The starting design was a nanobody that lay across strands, loops and a helix of the beta subunit of an aromatic-ring-hydroxylating dioxygenase from Immundisolibacter, touching it with all three CDRs and part of the framework.

Target sequence: MSPEQALTTGSALLYRQGRLLDERRWQEWLDLFTEDCEYWVPAWLSEQRQTEDPDTQVSLIYYDLRSRLADRVWRVQSGTSVASDPMPRTCHAITNIQVDEAGDDAIRLFAAFRVDYHWRAQSQAYFGHYQHTLRRDGADWRITRQKISVLNDYIPTLLDFYLV

Starting nanobody: QVKLQQSGGGLVQPGGSLRLSCAASESISDDDDMGWYRQAPGNQRELVATIFGGDGTYYADSVKGRFTISRDNAKNTVYLQMNNLEPGDTAVYYCNLFYYLSSGAQRKYWGQGTQVTVSS

Predicted complex (target, then binder):
Amino acid sequence: MSPEQALTTGSALLYRQGRLLDERRWQEWLDLFTEDCEYWVPAWLSEQRQTEDPDTQVSLIYYDLRSRLADRVWRVQSGTSVASDPMPRTCHAITNIQVDEAGDDAIRLFAAFRVDYHWRAQSQAYFGHYQHTLRRDGADWRITRQKISVLNDYIPTLLDFYLV
Amino acid sequence: QVKLQQSGGGLVQPGGSLRLSCAASESISDDDDMGWYRQAPGNQRELVATIFGGDGTYYADSVKGRFTISRDNAKNTVYLQMNNLEPGDTAVYYCNLFYYLSSGAQRKYWGQGTQVTVSS
């Protein structure tokens, strides 16, 4: 697959991901992932260094299975989370999409993101970078790894999948 | 900070059964996930089963129908019932906890490992 084809495929998927989250289309969002996916928001261990090993160091979010994401979605839908009651209104802006690697069965992407959200009469944002690994699944491409570096990580108790 | 203490395991013939246990040193909430991974010599560690705080479960395809995960939150303990064991199930089994810290962040904890050997 050419870098140009990889960029087209990757951009479409990332933009769809952002839209699905903003529209609260949770099942369609989950369907973007492989079953064995890794979804990771590392913590900042210092001003310059993030979590390097999610097995031994703290993460803001870490899931190594799509079913863990699905369990989190179920909890949000059930209304048992204070941060999702009411649900924030969100706007995912995804930009600066670049192909780091393009192969026949895998694509690696970099992107910048900013999620503005409005919750309980206040507006705030999270911003940072994505690193995606996409894996071919027949005619489709699915997310097998998403690493999300949140550059303004000051409120981890409000952070959840729909704000990044 | 959280310690996971594993028990069970050992040597068993094909078709046999074993039950693994893993107790956590701290209280486990409904938000925490507990599970089992395994690693055979020369292979990467693989997820075997996990039980979510929301009462859902996951099983690897290789163990579906033979293994059952359960937990007792009052005892802070997860169990893996392994039935109809095969030589391919031979591995070191590691208990795992995805634990929510008071800050809302996550940390993973690992048990010491328990050898399971299935041989004729």

Residues are numbered sequentially along each chain, not by an antibody scheme. All structures were computed, and every verdict on binding came from a predicted score for the interface, not from measurement.

At the center stood target R68, surrounded by binder D33, Y37, T50, F52 and F98. On one side, binder D30 and D31 met R75 on the target helix. On the other, CDR3 followed the target strand from S59 to Y63, while binder R45 and K108 formed salt bridges with target D55. Each mutant was made from the running best, initially this design, and compared with it.

F98Y was inferior by the score. The CDR3 ring still rested against target Y62 and R68, and its new hydroxyl bonded to target D64, but binder D30 lost its backbone hydrogen bond to target R75. An added hydrogen bond was not enough to improve the interface as a whole.

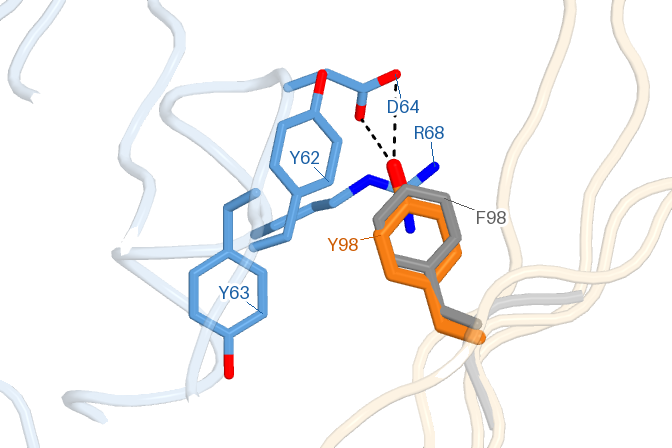
F98Y with target Y62, Y63, D64 and R68; close-ups show the old side chain in gray, the new one in orange and target residues in blue. In every panel, a dashed line is a polar contact in that particular model; only those that persist from model to model count as bonds in the text.

T50F/L101V proved far inferior, and could not be placed reliably on the target. Binder T50 had lain against target R68 and hydrogen-bonded to it, while binder L101 had touched target V58. Phenylalanine lacks the hydroxyl and may have crowded the arginine, although neither edit was tested alone.

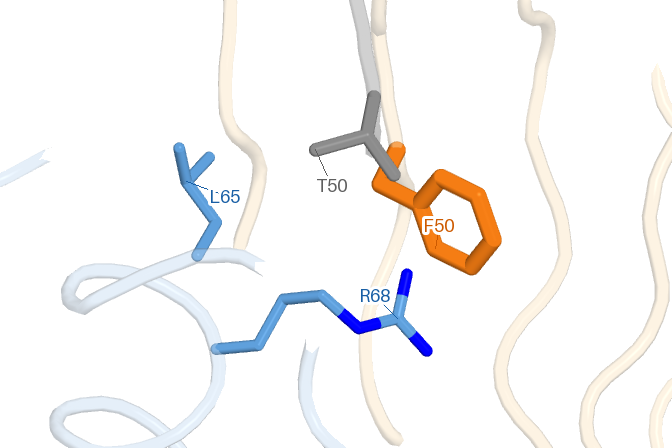
T50F with target L65 and R68.

The score rated D31Q/G104I inferior. In CDR1, a salt bridge to target R75 gave way to a glancing contact from neutral glutamine. In CDR3, isoleucine reached target L159, where glycine had only grazed target L60 and T157. The lost charge pair and the added bulk could not be judged separately.

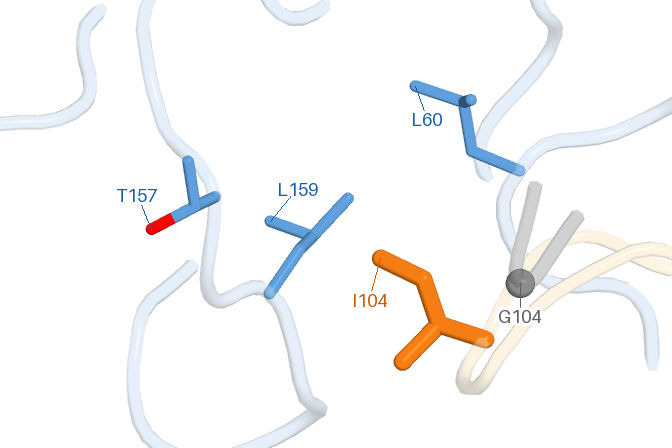
G104I with target L60, T157 and L159.

D31R/G54L came out far inferior, with no dependable model of the complex. Arginine put a positive charge where aspartate had paired with target R75, and leucine added bulk where glycine had skimmed target D71, W74 and R75. Repulsion, crowding or both may have been responsible.

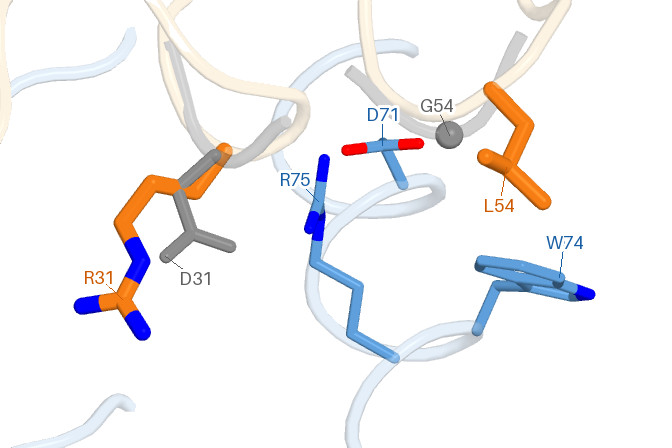
D31R/G54L laid onto the earlier design's pose, with target D71, W74 and R75.

G54S was superior by the score and became the running best. In place of glycine's faint contacts, this CDR2 serine hydrogen-bonded to target D71 and settled against target W74. A small hydroxyl side chain apparently suited a spot next to a carboxylate, to which leucine could have offered no such bond.

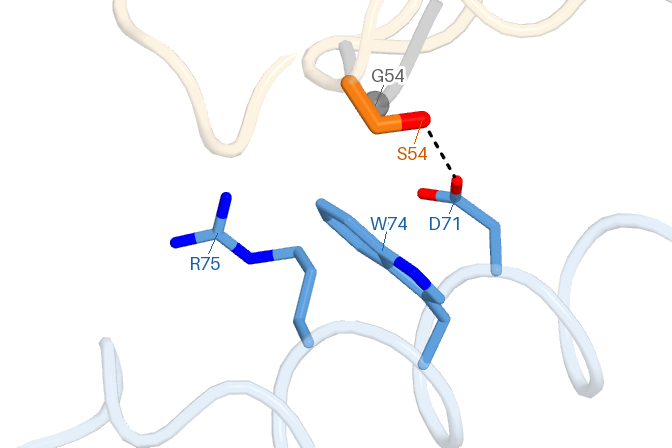
G54S with target D71, W74 and R75.

D31I/K108R scored as superior, and both edits were carried forward. Isoleucine traded the salt bridge with target R75 for simple packing, showing that this charge pair was dispensable here. In CDR3, arginine kept lysine's contacts with target D55 and Y62 and added a salt bridge to target D64. Its broad guanidinium group, spanning the acids, offered a plausible explanation, though the gain belonged to the pair of edits.

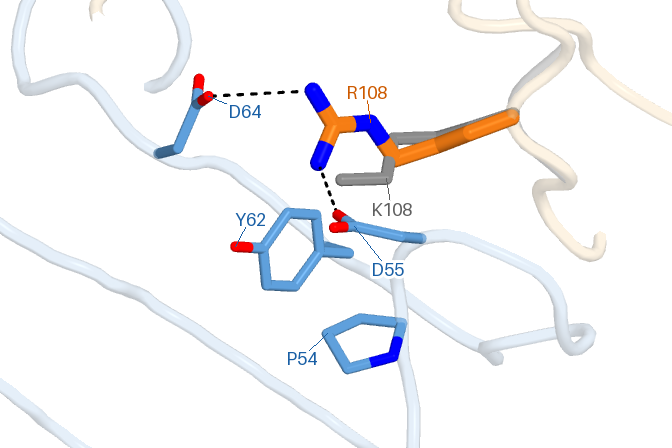
K108R with target P54, D55, Y62 and D64.

S103G left the score essentially unchanged and was not kept. This CDR3 serine had made no lasting contact, and glycine merely brushed target L158, so little seemed to depend on the side chain.

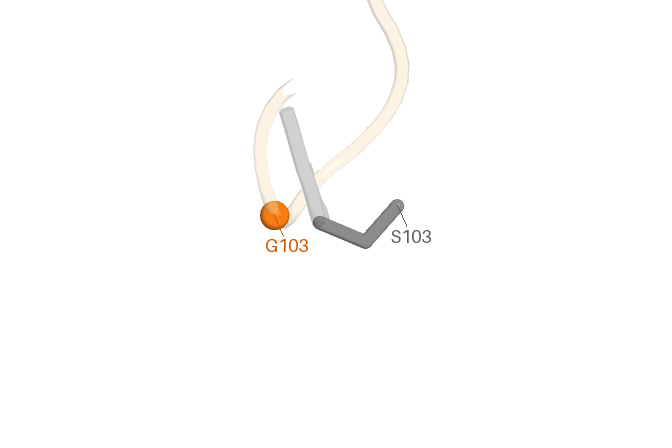
S103G, with no target residue near enough to be drawn.

G53Q/Q106L was inferior to the running best. Where glycine had scarcely touched the helix, the new CDR2 glutamine leaned on target R75 and hydrogen-bonded to it. In CDR3, leucine preserved the backbone pairing with target S59, but exchanged glutamine's contact with target I61 and its bond to the target Y62 backbone for packing against Y62. Binder I31 also lost its packing against target R75, and binder Y100 its bond to target Y63. Together the losses seem to have outweighed the gains.

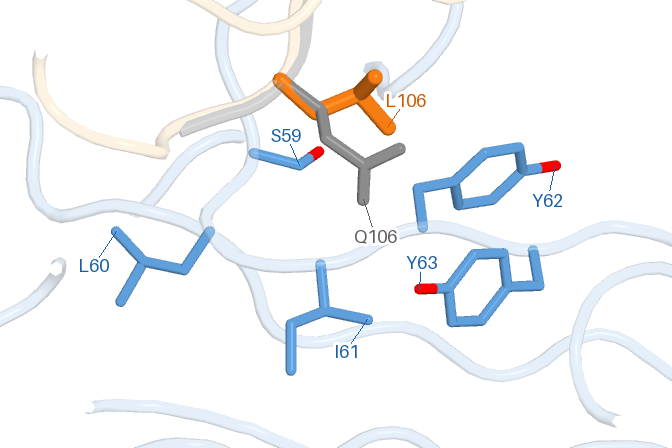
Q106L with target S59, L60, I61, Y62 and Y63.

Y58W/R107G gave an inferior score. The CDR2 tryptophan retained tyrosine's contact with target L65, reached target S67 and hydrogen-bonded to target E35. Glycine, however, gave up the CDR3 arginine's hold on target V58 and the backbone of target T56. That loss, or a looser loop, may have masked any benefit from the larger ring.

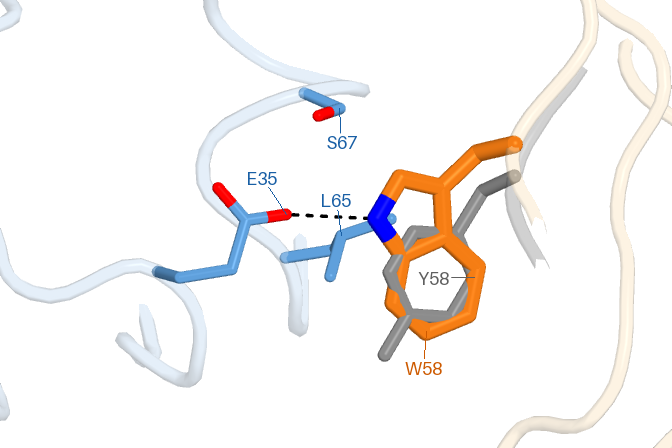
Y58W with target E35, L65 and S67.

G53S was far inferior by the score and yielded no trustworthy pose. Glycine had made only faint contact with target D71 and R75, so the contacts did not explain the drop. Size alone seemed an unlikely cause, since the mutant carrying the larger glutamine had still docked. The CDR2 turn may have favored a backbone shape that glycine adopts easily.

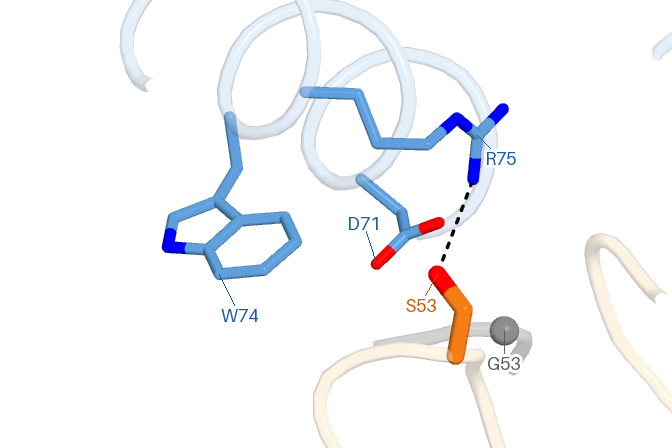
G53S with target D71, W74 and R75.

F52M/F98N proved superior and took over as the running best. Flexible methionine covered target S67, R68 and D71 as the CDR2 phenylalanine had done. Asparagine at binder position 98 gave up the ring's packing against target Y62 and hardly reached target R68. Around them, binder D33 packed against R68, binder N96 hydrogen-bonded to it, and the backbone of binder G53 bonded to target D71. An unfavorable approach between the negative charges of binder D33 and target D71 also disappeared. Removing the rings together may have let the polar groups settle more comfortably around the helix.

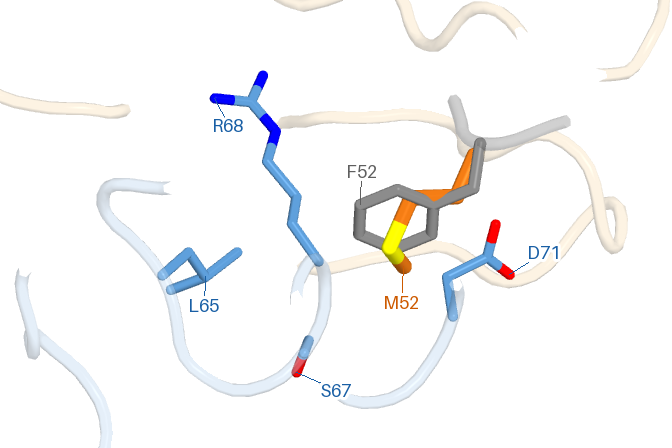
F52M with target L65, S67, R68 and D71.

By the score, D30A/R108Y was far inferior. Binder position 30 had no stable contact before or after, but tyrosine abandoned arginine's salt bridges to target D55 and D64 and only grazed target P54, Y62 and Y63. The nanobody shifted, losing the salt bridge from its R45 to target D55, along with the packing of its D33 against target R68 and its Y58 against target E35.

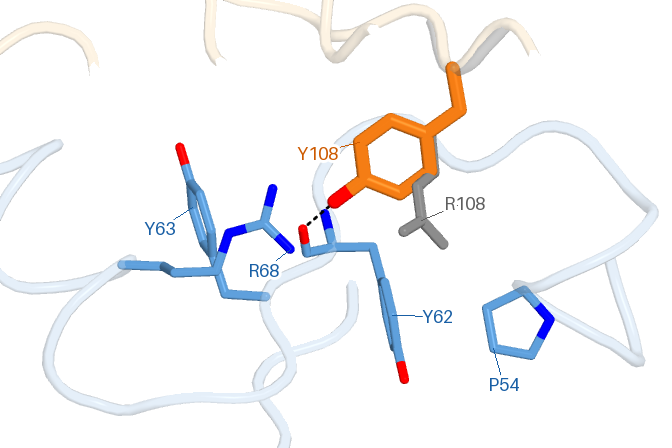
R108Y with target P54, Y62, Y63 and R68, the old binder laid onto the new pose.

Q106F scored as inferior. The backbone pairing with target S59 survived, and the ring lay against target S59, I61 and Y62. Gone were glutamine's hydrogen bonds to the target's Y62 backbone and Y63, as well as the salt bridge between binder R45 and target D55. As with leucine, hydrophobic contact appeared a poor substitute for an amide that could bond to the strand.

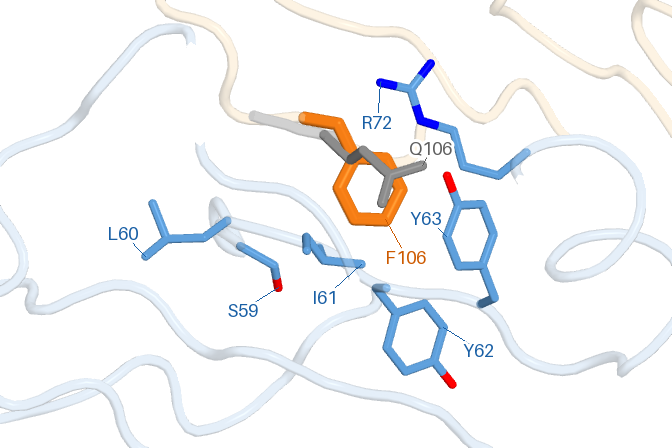
Q106F with target S59, L60, I61, Y62, Y63 and R72.

R108Y on its own was far inferior, and no convincing complex emerged. The edit was therefore damaging even without D30A. Arginine had sat near the like charge of target R68, but its pairing with target D55 and D64 probably more than repaid that cost, and a neutral ring could not replace it.

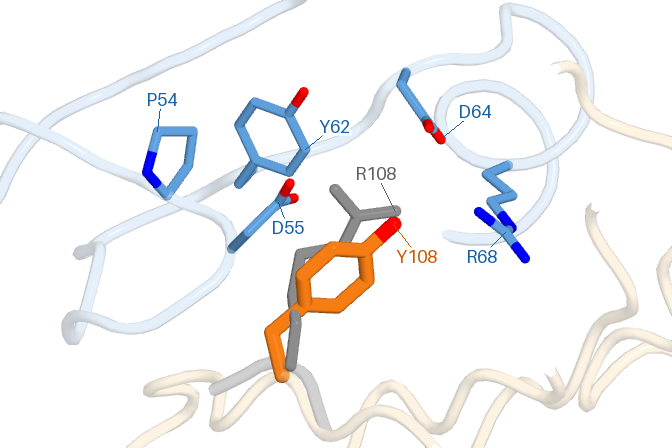
R108Y laid onto the earlier design's pose, with target P54, D55, Y62, D64 and R68.

I31H scored about level with the running best and was not adopted. Histidine rested against target R75, which isoleucine by then scarcely reached, while binder Q106 lost its hydrogen bond to target Y63. Closer packing at this edge brought no net advantage.

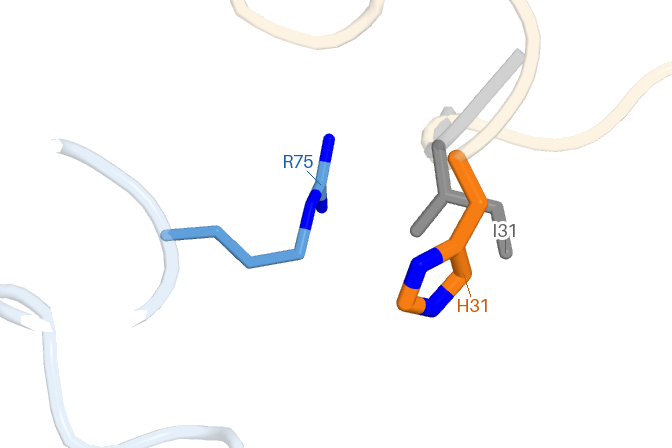
I31H with target R75.

The best design overall carried D31I/F52M/G54S/F98N/K108R. It was far superior to the start by the score, and its interface was predicted with confidence.

Final nanobody: QVKLQQSGGGLVQPGGSLRLSCAASESISDIDDMGWYRQAPGNQRELVATIMGSDGTYYADSVKGRFTISRDNAKNTVYLQMNNLEPGDTAVYYCNLNYYLSSGAQRRYWGQGTQVTVSS

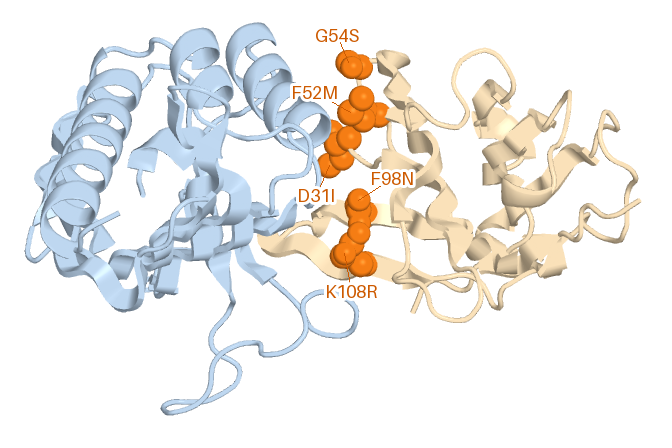
The whole final complex, with the target in pale blue, the binder in pale orange and the side chains that differ from the start as orange spheres.

For this target, the predictions favored a positive side chain at binder position 108, with arginine reaching both target D55 and D64, and glutamine at 106 to hydrogen-bond along the target strand. Beside target D71 and W74, they favored glycine at binder 53 and a small hydrogen-bonding serine at 54. Target R68 was best accommodated by a polar surround of binder D33, Y37, T50 and N96, with methionine at 52 and asparagine at 98 preferred, as a pair, over phenylalanines. Binder L47 and Y58 covered target L65, binder R107 lay against target V58, and binder R45 and W110 held target D55. Binder positions 31 and 103 allowed some latitude.

The predictions disfavored tyrosine at binder 108, hydrophobic replacements at 106 and a side chain at 53. Bulky residues at 50 or 54, arginine at 31 and glycine at 107 were also suspect, though each appeared only in a paired edit. New contacts generally did not pay when they came at the expense of the polar network along the target's strand and acidic loops.